A tyrosine on a strand near the target's N-terminus marks this binding site, with helical side chains lying alongside it. The target is a bacterial anti-sigma factor antagonist, and the binder is a nanobody, numbered sequentially rather than by an antibody scheme. Every structure and outcome here was computed, and none was measured at the bench.

Target sequence: MEATYKINKNELTIKFIGQITGTEGAHFTEECEKILGLHYSKIFLDMSYVPSMNSSAIGDLIRLHKSLISEQRSLVISGIHENLNQAFFSIHLDKILNIHKLA

Starting nanobody: EVQLVESGGGLVQPGGSLRLSCAASGRTFSLYAMAWFRQAPGQEREFVAGISRSGSTTLYADSVRGRFTNSRDNSKNTLYLQMNSLRAEDTAVYYCAAFKASASVTVASPELMEYWGQGTLVTVSS

Co-folded model of the target and the binder:
Amino acid sequence: MEATYKINKNELTIKFIGQITGTEGAHFTEECEKILGLHYSKIFLDMSYVPSMNSSAIGDLIRLHKSLISEQRSLVISGIHENLNQAFFSIHLDKILNIHKLA
Amino acid sequence: EVQLVESGGGLVQPGGSLRLSCAASGRTFSLYAMAWFRQAPGQEREFVAGISRSGSTTLYADSVRGRFTNSRDNSKNTLYLQMNSLRAEDTAVYYCAAFKASASVTVASPELMEYWGQGTLVTVSS
């Protein structure tokens, strides 16, 4: 799993590349904690190149979303890999998370 | 807690080469993603190159891709920028910067950087 952090007009964007399974799940936990601590009000995750996530990482993502909401901050998944989107839909994450699909 | 000192700047003709170094001291260098930024007079500081804490992932601005090589030696606590095929528009003060990160993270925005060097001047002029 690779990640790139970038700021555009006080909006934080993180682009993830690669699967988030095994040891990459522990790195994702660390990234979620870092994102929360950076205190930007609008967070965009580009997951267009993330084909899969394990259940622990999905849990971390949900916790990040809820923590941001509790601080009046927002999380948007600005891009999502088709395989990951299908997995999220099957467990109804599309009803919880703000997910934008690429056309 | 991390002190960064750039060196290797100077005057060079167009088409020439320079190698910049950034020596780190204090906290463990290997815990930091590193980046080079540059600032020309009257301009905002712009991203040049980024590198993950292990050196396995690199990112370059489009204006320098193929001409500049960012590298690091964690055993020497040193970050490098090899600059080839230099142009007049590369004239700037070059800064190294650090961001504490997990293994494969790069950072491309100066607002996120935690530590900065003082800069080294590169002048490309005939």

At the outset, the binder's CDR3 loop ran along the target's strand, pairing backbone to backbone with A3 and Y5, and reached the helical residues E30, E31 and K34. Edits lay in CDR3 unless noted. Each mutant was made from the current lead, initially the starting nanobody, and compared with it.

## Mutant 1: positions 59, 106 and 109

The edits were L to T at position 59 in CDR2, T to F at position 106 and S to M at position 109. L59 had grazed the target's T4, while T106 had paired with its A3 and Y5 and hydrogen-bonded to T4. S109 had rested against the target's K6 and I7, hydrogen-bonding to the I7 backbone.

This variant was predicted to bind far worse, and no reliable pose emerged. Both CDR3 edits traded a hydroxyl for bulk, but their effects could not be separated.

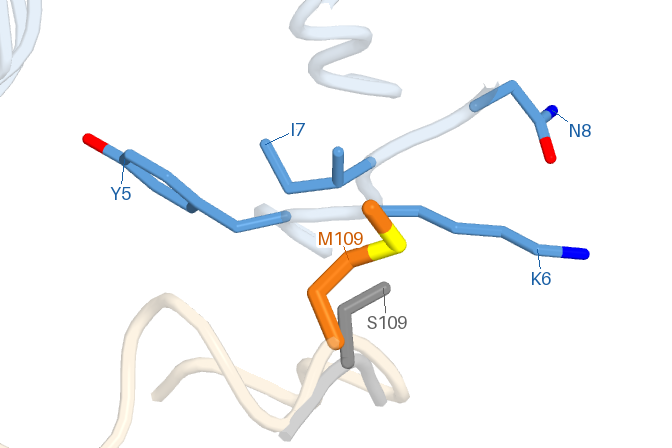
S to M at position 109, laid onto the earlier pose, with the old side chain gray, the new one orange and the target's Y5, K6, I7 and N8 blue. Here and below, any dashes link polar atoms that lie close in one sampled model; the text goes by what most predictions agree on, which may be fewer bonds.

## Mutant 2: position 109

The sole edit, S to N at position 109, replaced the serine bonded to the target's I7 backbone.

The modelled complex was far less stable, with no dependable placement. Asparagine can also hydrogen-bond, but its longer side chain probably could not reproduce serine's geometry.

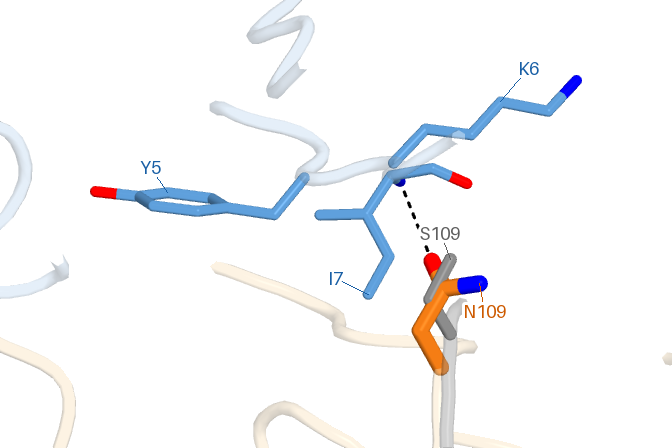
S to N at position 109, beside the target's Y5, K6 and I7.

## Mutant 3: position 100

The edit was K to R at position 100, where the binder's backbone had hydrogen-bonded to the target's K34.

The binder with arginine roughly matched the current lead in prediction and was not adopted. The bond persisted, as one might expect when a contact uses the main chain.

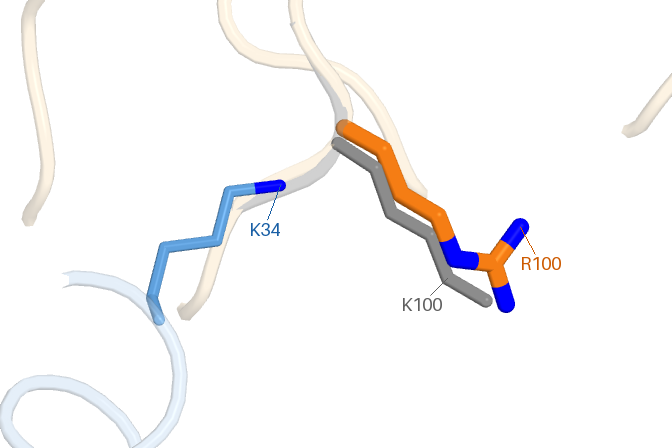
K to R at position 100, near the target's K34.

## Mutant 4: position 106

T to Y at position 106 altered the residue that had paired with the target's A3 and Y5 and bonded to T4.

In silico, the edit should sharply lower affinity, and the binder's position became uncertain. Threonine's branched side chain suits strands, and a large ring may have disturbed the pairing.

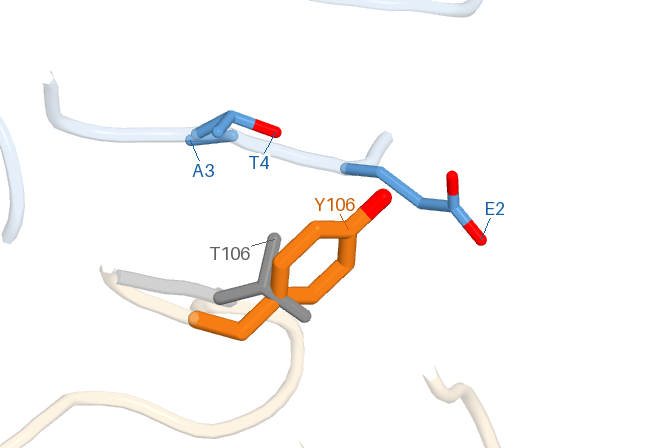
T to Y at position 106, beside the target's E2, A3 and T4.

## Mutant 5: positions 99 and 112

The edits were F to A at position 99 and L to N at position 112. F99 had lain against the target's Y5 and K34, and L112 had nestled among its Y5, I7, L12, L38 and Y40.

Predicted binding was far worse, without a credible pose. Together the edits stripped nonpolar surface from around the target's Y5, a likely cause.

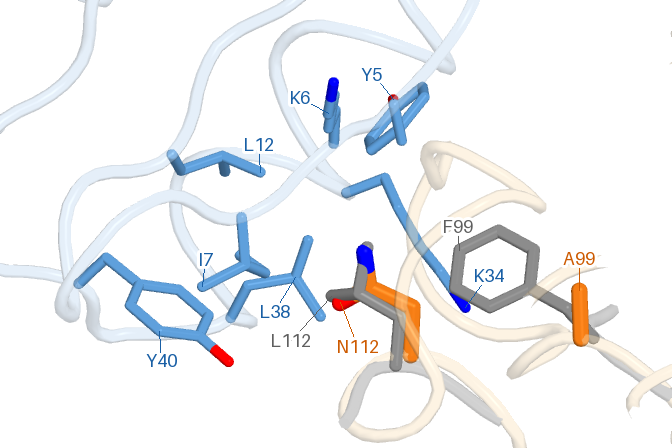
L to N at position 112 and F to A at position 99, laid onto the earlier pose near the target's Y5, I7, K34 and L38.

## Mutant 6: positions 109, 112 and 114

This mutant combined S to Y at position 109, L to I at position 112 and E to W at position 114. S109 had bonded to the target's I7, L112 had occupied the hydrophobic patch, and E114 had formed a salt bridge with the target's K34.

Following these edits, the complex was computed to be far less stable and could not be placed reliably. Crowding at 109, altered branching at 112 or the missing charge could each have contributed.

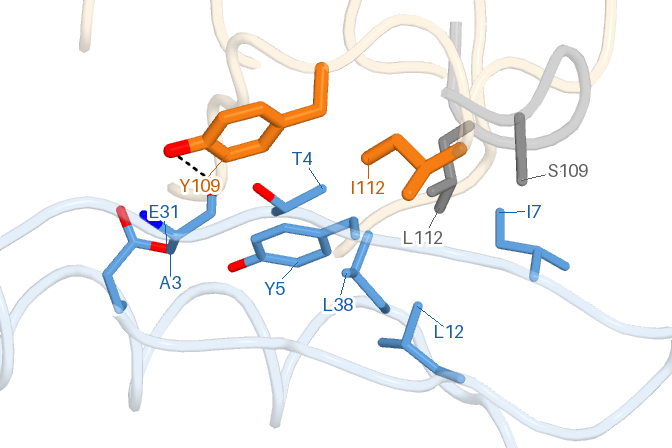
L to I at position 112 and S to Y at position 109, with the target's Y5, I7, L12 and L38.

## Mutant 7: positions 57, 109 and 114

The edits were T to S at position 57 in CDR2, S to A at position 109 and E to D at position 114. The old residues had touched the target's E2, its K6 and I7, and its K34, respectively.

The binder fell far below the current lead in prediction, and its pose was unresolved. Alanine lacks serine's hydroxyl and aspartate has less reach than glutamate, so even these modest edits may have broken polar contacts.

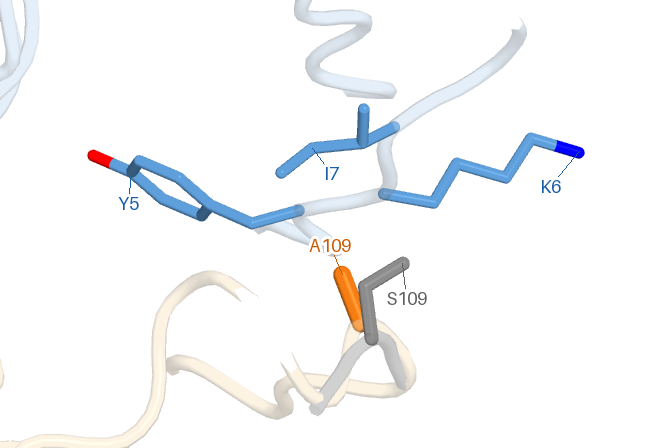
S to A at position 109, beside the target's Y5, K6 and I7.

## Mutant 8: positions 57 and 99

T to V at position 57 in CDR2 accompanied F to L at position 99. T57 had contacted the target's E2, and F99 its Y5 and K34.

By computation, the pair should greatly lower affinity, and no trustworthy complex formed. Leucine may have been a poor substitute for a flat ring, although valine beside the target's acidic E2 could also have mattered.

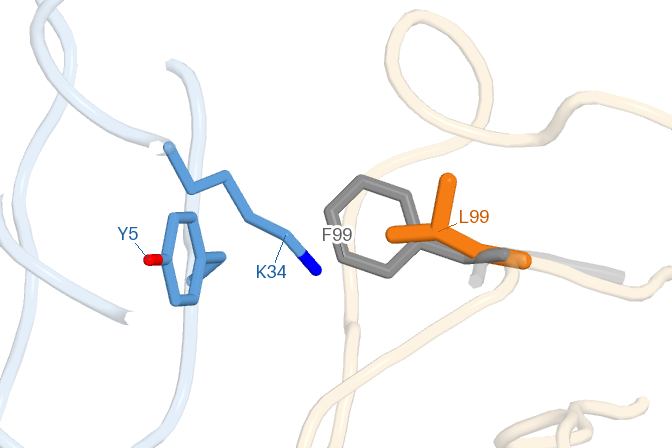
F to L at position 99, near the target's Y5 and K34.

## Mutant 9: position 109

The edit was S to T at position 109, next to the target's K6 and I7.

The threonine variant was predicted to bind far worse and lacked a convincing pose. A hydroxyl was apparently not enough: the added methyl group may have crowded the site or changed the loop's shape.

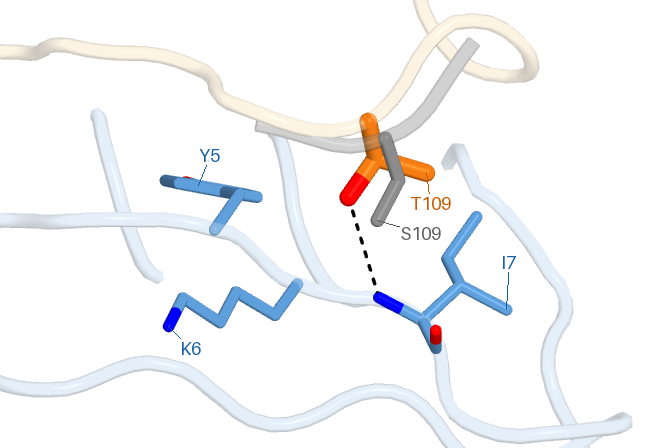
S to T at position 109, beside the target's Y5, K6 and I7.

## Mutant 10: positions 109, 111 and 112

The edits were S to N at position 109, E to L at position 111 and L to F at position 112. All three old residues had touched the target's I7, with L112 extending to its L38 and Y40.

The modelled complex was far less stable, its arrangement uncertain. Asparagine alone had done as much in mutant 2, so little could be learned about the other edits.

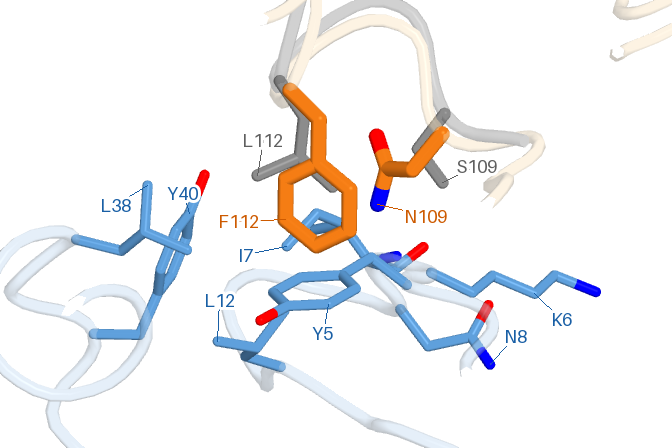
L to F at position 112 and S to N at position 109, laid onto the earlier pose near the target's Y5, I7, L38 and Y40.

## Mutant 11: positions 105, 112 and 114

This mutant carried V to F at position 105, L to I at position 112 and E to D at position 114. V105 and L112 had both contacted the target's Y5, and E114 its K34.

It was predicted to underperform the current lead by a wide margin, with no settled pose. Reshaped packing around the tyrosine or a shortened salt-bridge partner might have been responsible.

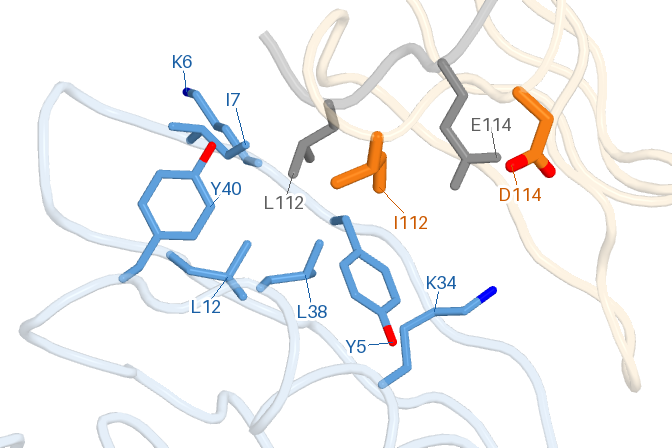
L to I at position 112 and E to D at position 114, with the target's Y5, I7, K34 and L38.

## Mutant 12: positions 102, 103 and 111

The edits were S to Y at position 102, A to Y at position 103 and E to L at position 111. S102 had touched the target's E30 and hydrogen-bonded to E31. A103 had brushed the target's H27, and E111 had leaned on its I7.

In silico, these edits should lower affinity steeply, and the binder found no reliable placement. Adjacent tyrosines may have been too bulky against the helix.

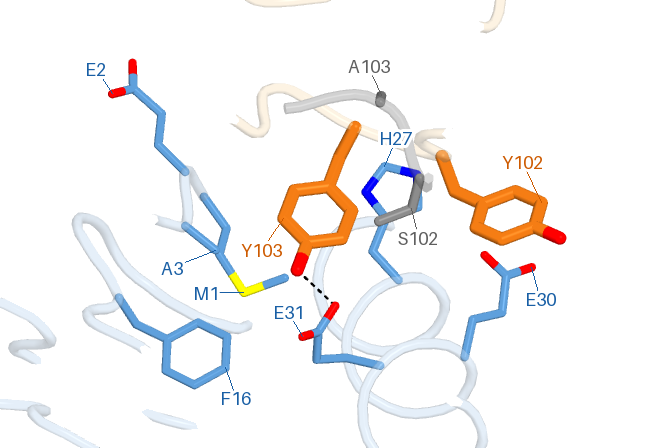
A to Y at position 103 and S to Y at position 102, near the target's H27, E30 and E31.

## Mutant 13: position 103

The edit was A to P at position 103, where alanine had made only glancing contact with the target's H27.

The proline variant was predicted to bind better and became the current lead. P103 sat against the target's H27, and the binder's S102 gained a backbone hydrogen bond to E31. Proline probably supplied packing surface while steadying the loop.

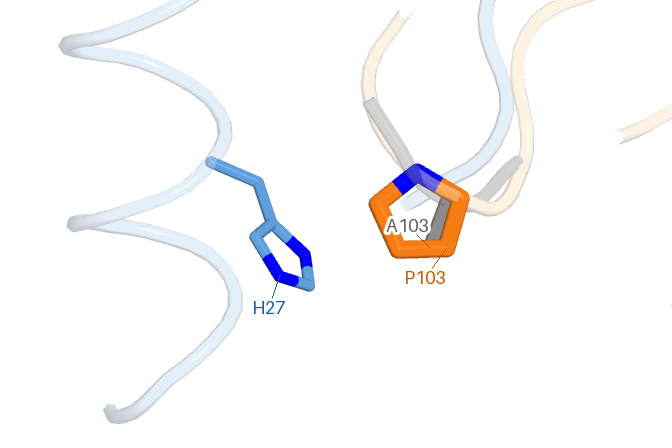
A to P at position 103, beside the target's H27.

## Mutant 14: positions 99 and 109

F to Q at position 99 was paired with S to D at position 109. F99 had contacted the target's Y5 and K34, and S109 its K6 and I7.

The computed complex was far less stable, with no dependable pose. Glutamine removed an aromatic face, and aspartate cannot donate a side-chain hydrogen bond as serine can. Either might have sufficed.

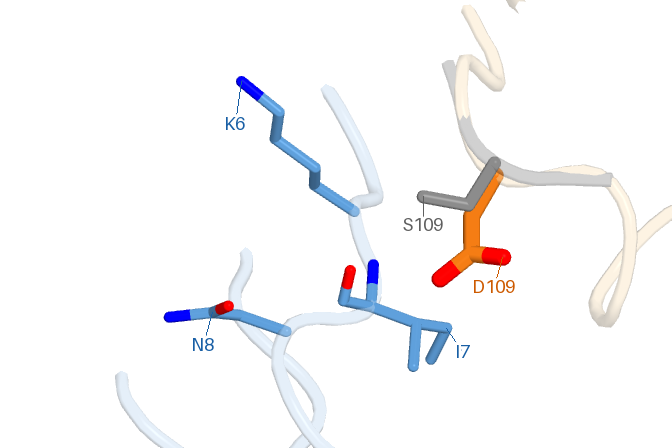
S to D at position 109, laid onto the earlier pose beside the target's K6, I7 and N8.

## Mutant 15: positions 106 and 108

The edits were T to V at position 106 and A to V at position 108. Both old residues had paired with the target's Y5 backbone, and T106 had also bonded to its A3 and T4.

This binder was predicted to outbind the current lead, and both valines were carried forward. The backbone pairing survived, the bond to the target's T4 disappeared, and V108 gained contact with its K6. Valine favors strands, which may have helped at either position. At 106, compact shape seemed more important than the hydroxyl.

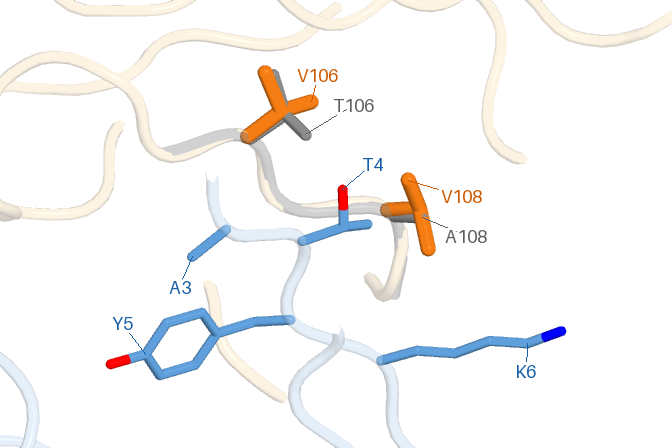
T to V at position 106 and A to V at position 108, along the target's A3, T4, Y5 and K6.

## Mutant 16: positions 53, 58 and 100

The edits were R to G at position 53 and T to I at position 58, both in CDR2, with K to R at position 100. Neither CDR2 residue had touched the target consistently, while the K100 backbone had bonded to its K34.

By computation, the combination should raise affinity, and it became the current lead. G53 and I58 made no lasting target contact, and R100 kept the same bond, so the contacts did not explain the gain.

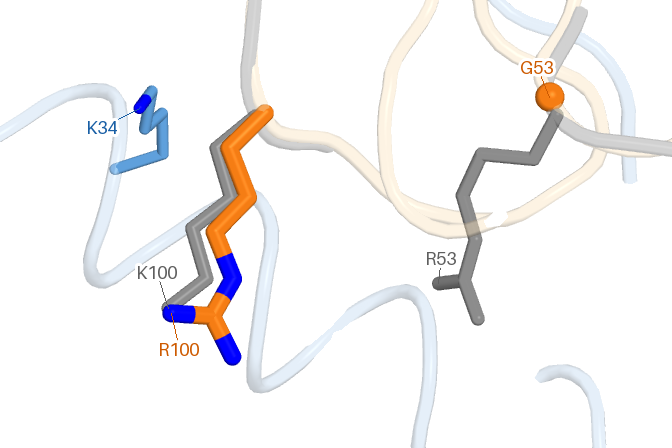
K to R at position 100 and R to G at position 53, with the target's K34.

## Mutant 17: position 104

S to I at position 104 changed a residue that had touched the target's E2 and paired with its A3 backbone.

The isoleucine variant was predicted to bind worse and was set aside. I104 kept those contacts and added the target's M1, A3, H27 and E31 as packing partners. The binder's T57, L59 and S102 gained contact with the target's E2, T4 and E30, respectively, but V107 lost the target's Y5. Bulk in these largely polar surroundings may have shifted the loop off the tyrosine.

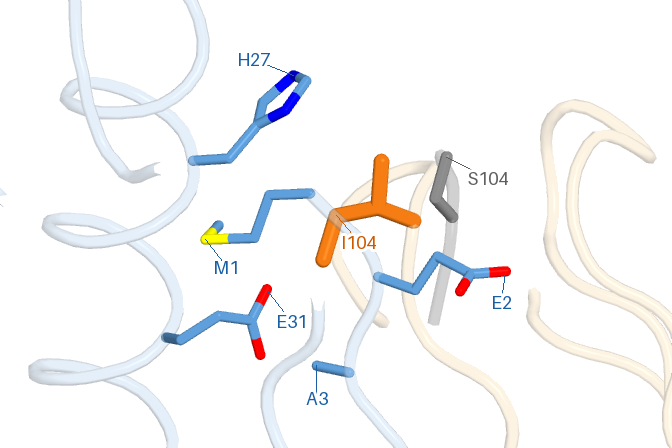
S to I at position 104, among the target's M1, E2, A3, H27 and E31.

## Mutant 18: positions 102, 103 and 107

The edits were S to G at position 102, P to S at position 103 and V to P at position 107. S102 and P103 had contacted the target's H27, with S102 also bonding to E31. V107 had rested on the target's Y5.

Following these edits, the predicted complex was far less stable and had no credible pose. The first two probably loosened the loop, while proline may have distorted the paired strand.

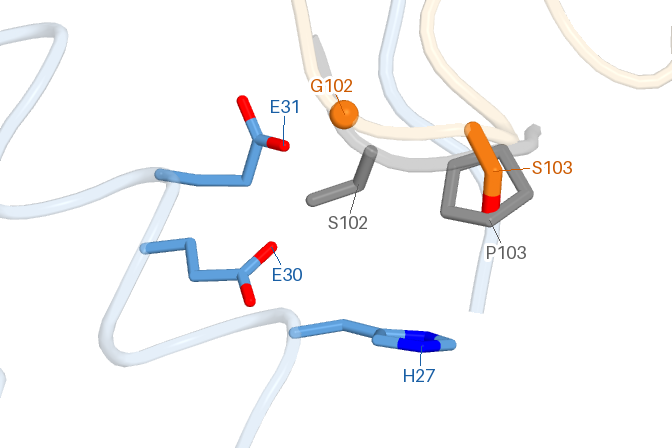
S to G at position 102 and P to S at position 103, near the target's H27, E30 and E31.

## What the target favored

The best design was mutant 16, carrying G53, I58, R100, P103, V106 and V108. Its predicted binding was far better than the starting nanobody's, and its interface was modelled with confidence.

Final nanobody: EVQLVESGGGLVQPGGSLRLSCAASGRTFSLYAMAWFRQAPGQEREFVAGISGSGSTILYADSVRGRFTNSRDNSKNTLYLQMNSLRAEDTAVYYCAAFRASPSVVVVSPELMEYWGQGTLVTVSS

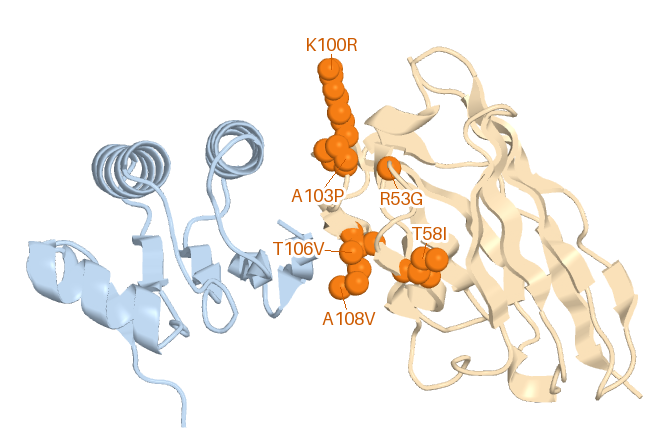
The final complex, with the target pale blue, the binder pale orange and side chains differing from the start as orange spheres.

The predictions favored a CDR3 that paired with the target's A3 and Y5 through binder positions 104, 106 and 108, with serine at 104 and compact valines at the other two. Around the target's Y5, they favored keeping the binder's nonpolar F99, V105, V107 and L112, although these were changed only in combinations.

Against the target's helical face, proline at binder position 103 suited H27, while the binder's S102 bonded to E31 and its E114 complemented K34. Either lysine or arginine served at 100. The clearest preference was for serine at 109, bonded to the target's I7 backbone, where even threonine was disfavored.

The predictions argued against aromatic bulk at 106, isoleucine at 104, any tested replacement at 109 and the loss of nonpolar cover around the target's Y5.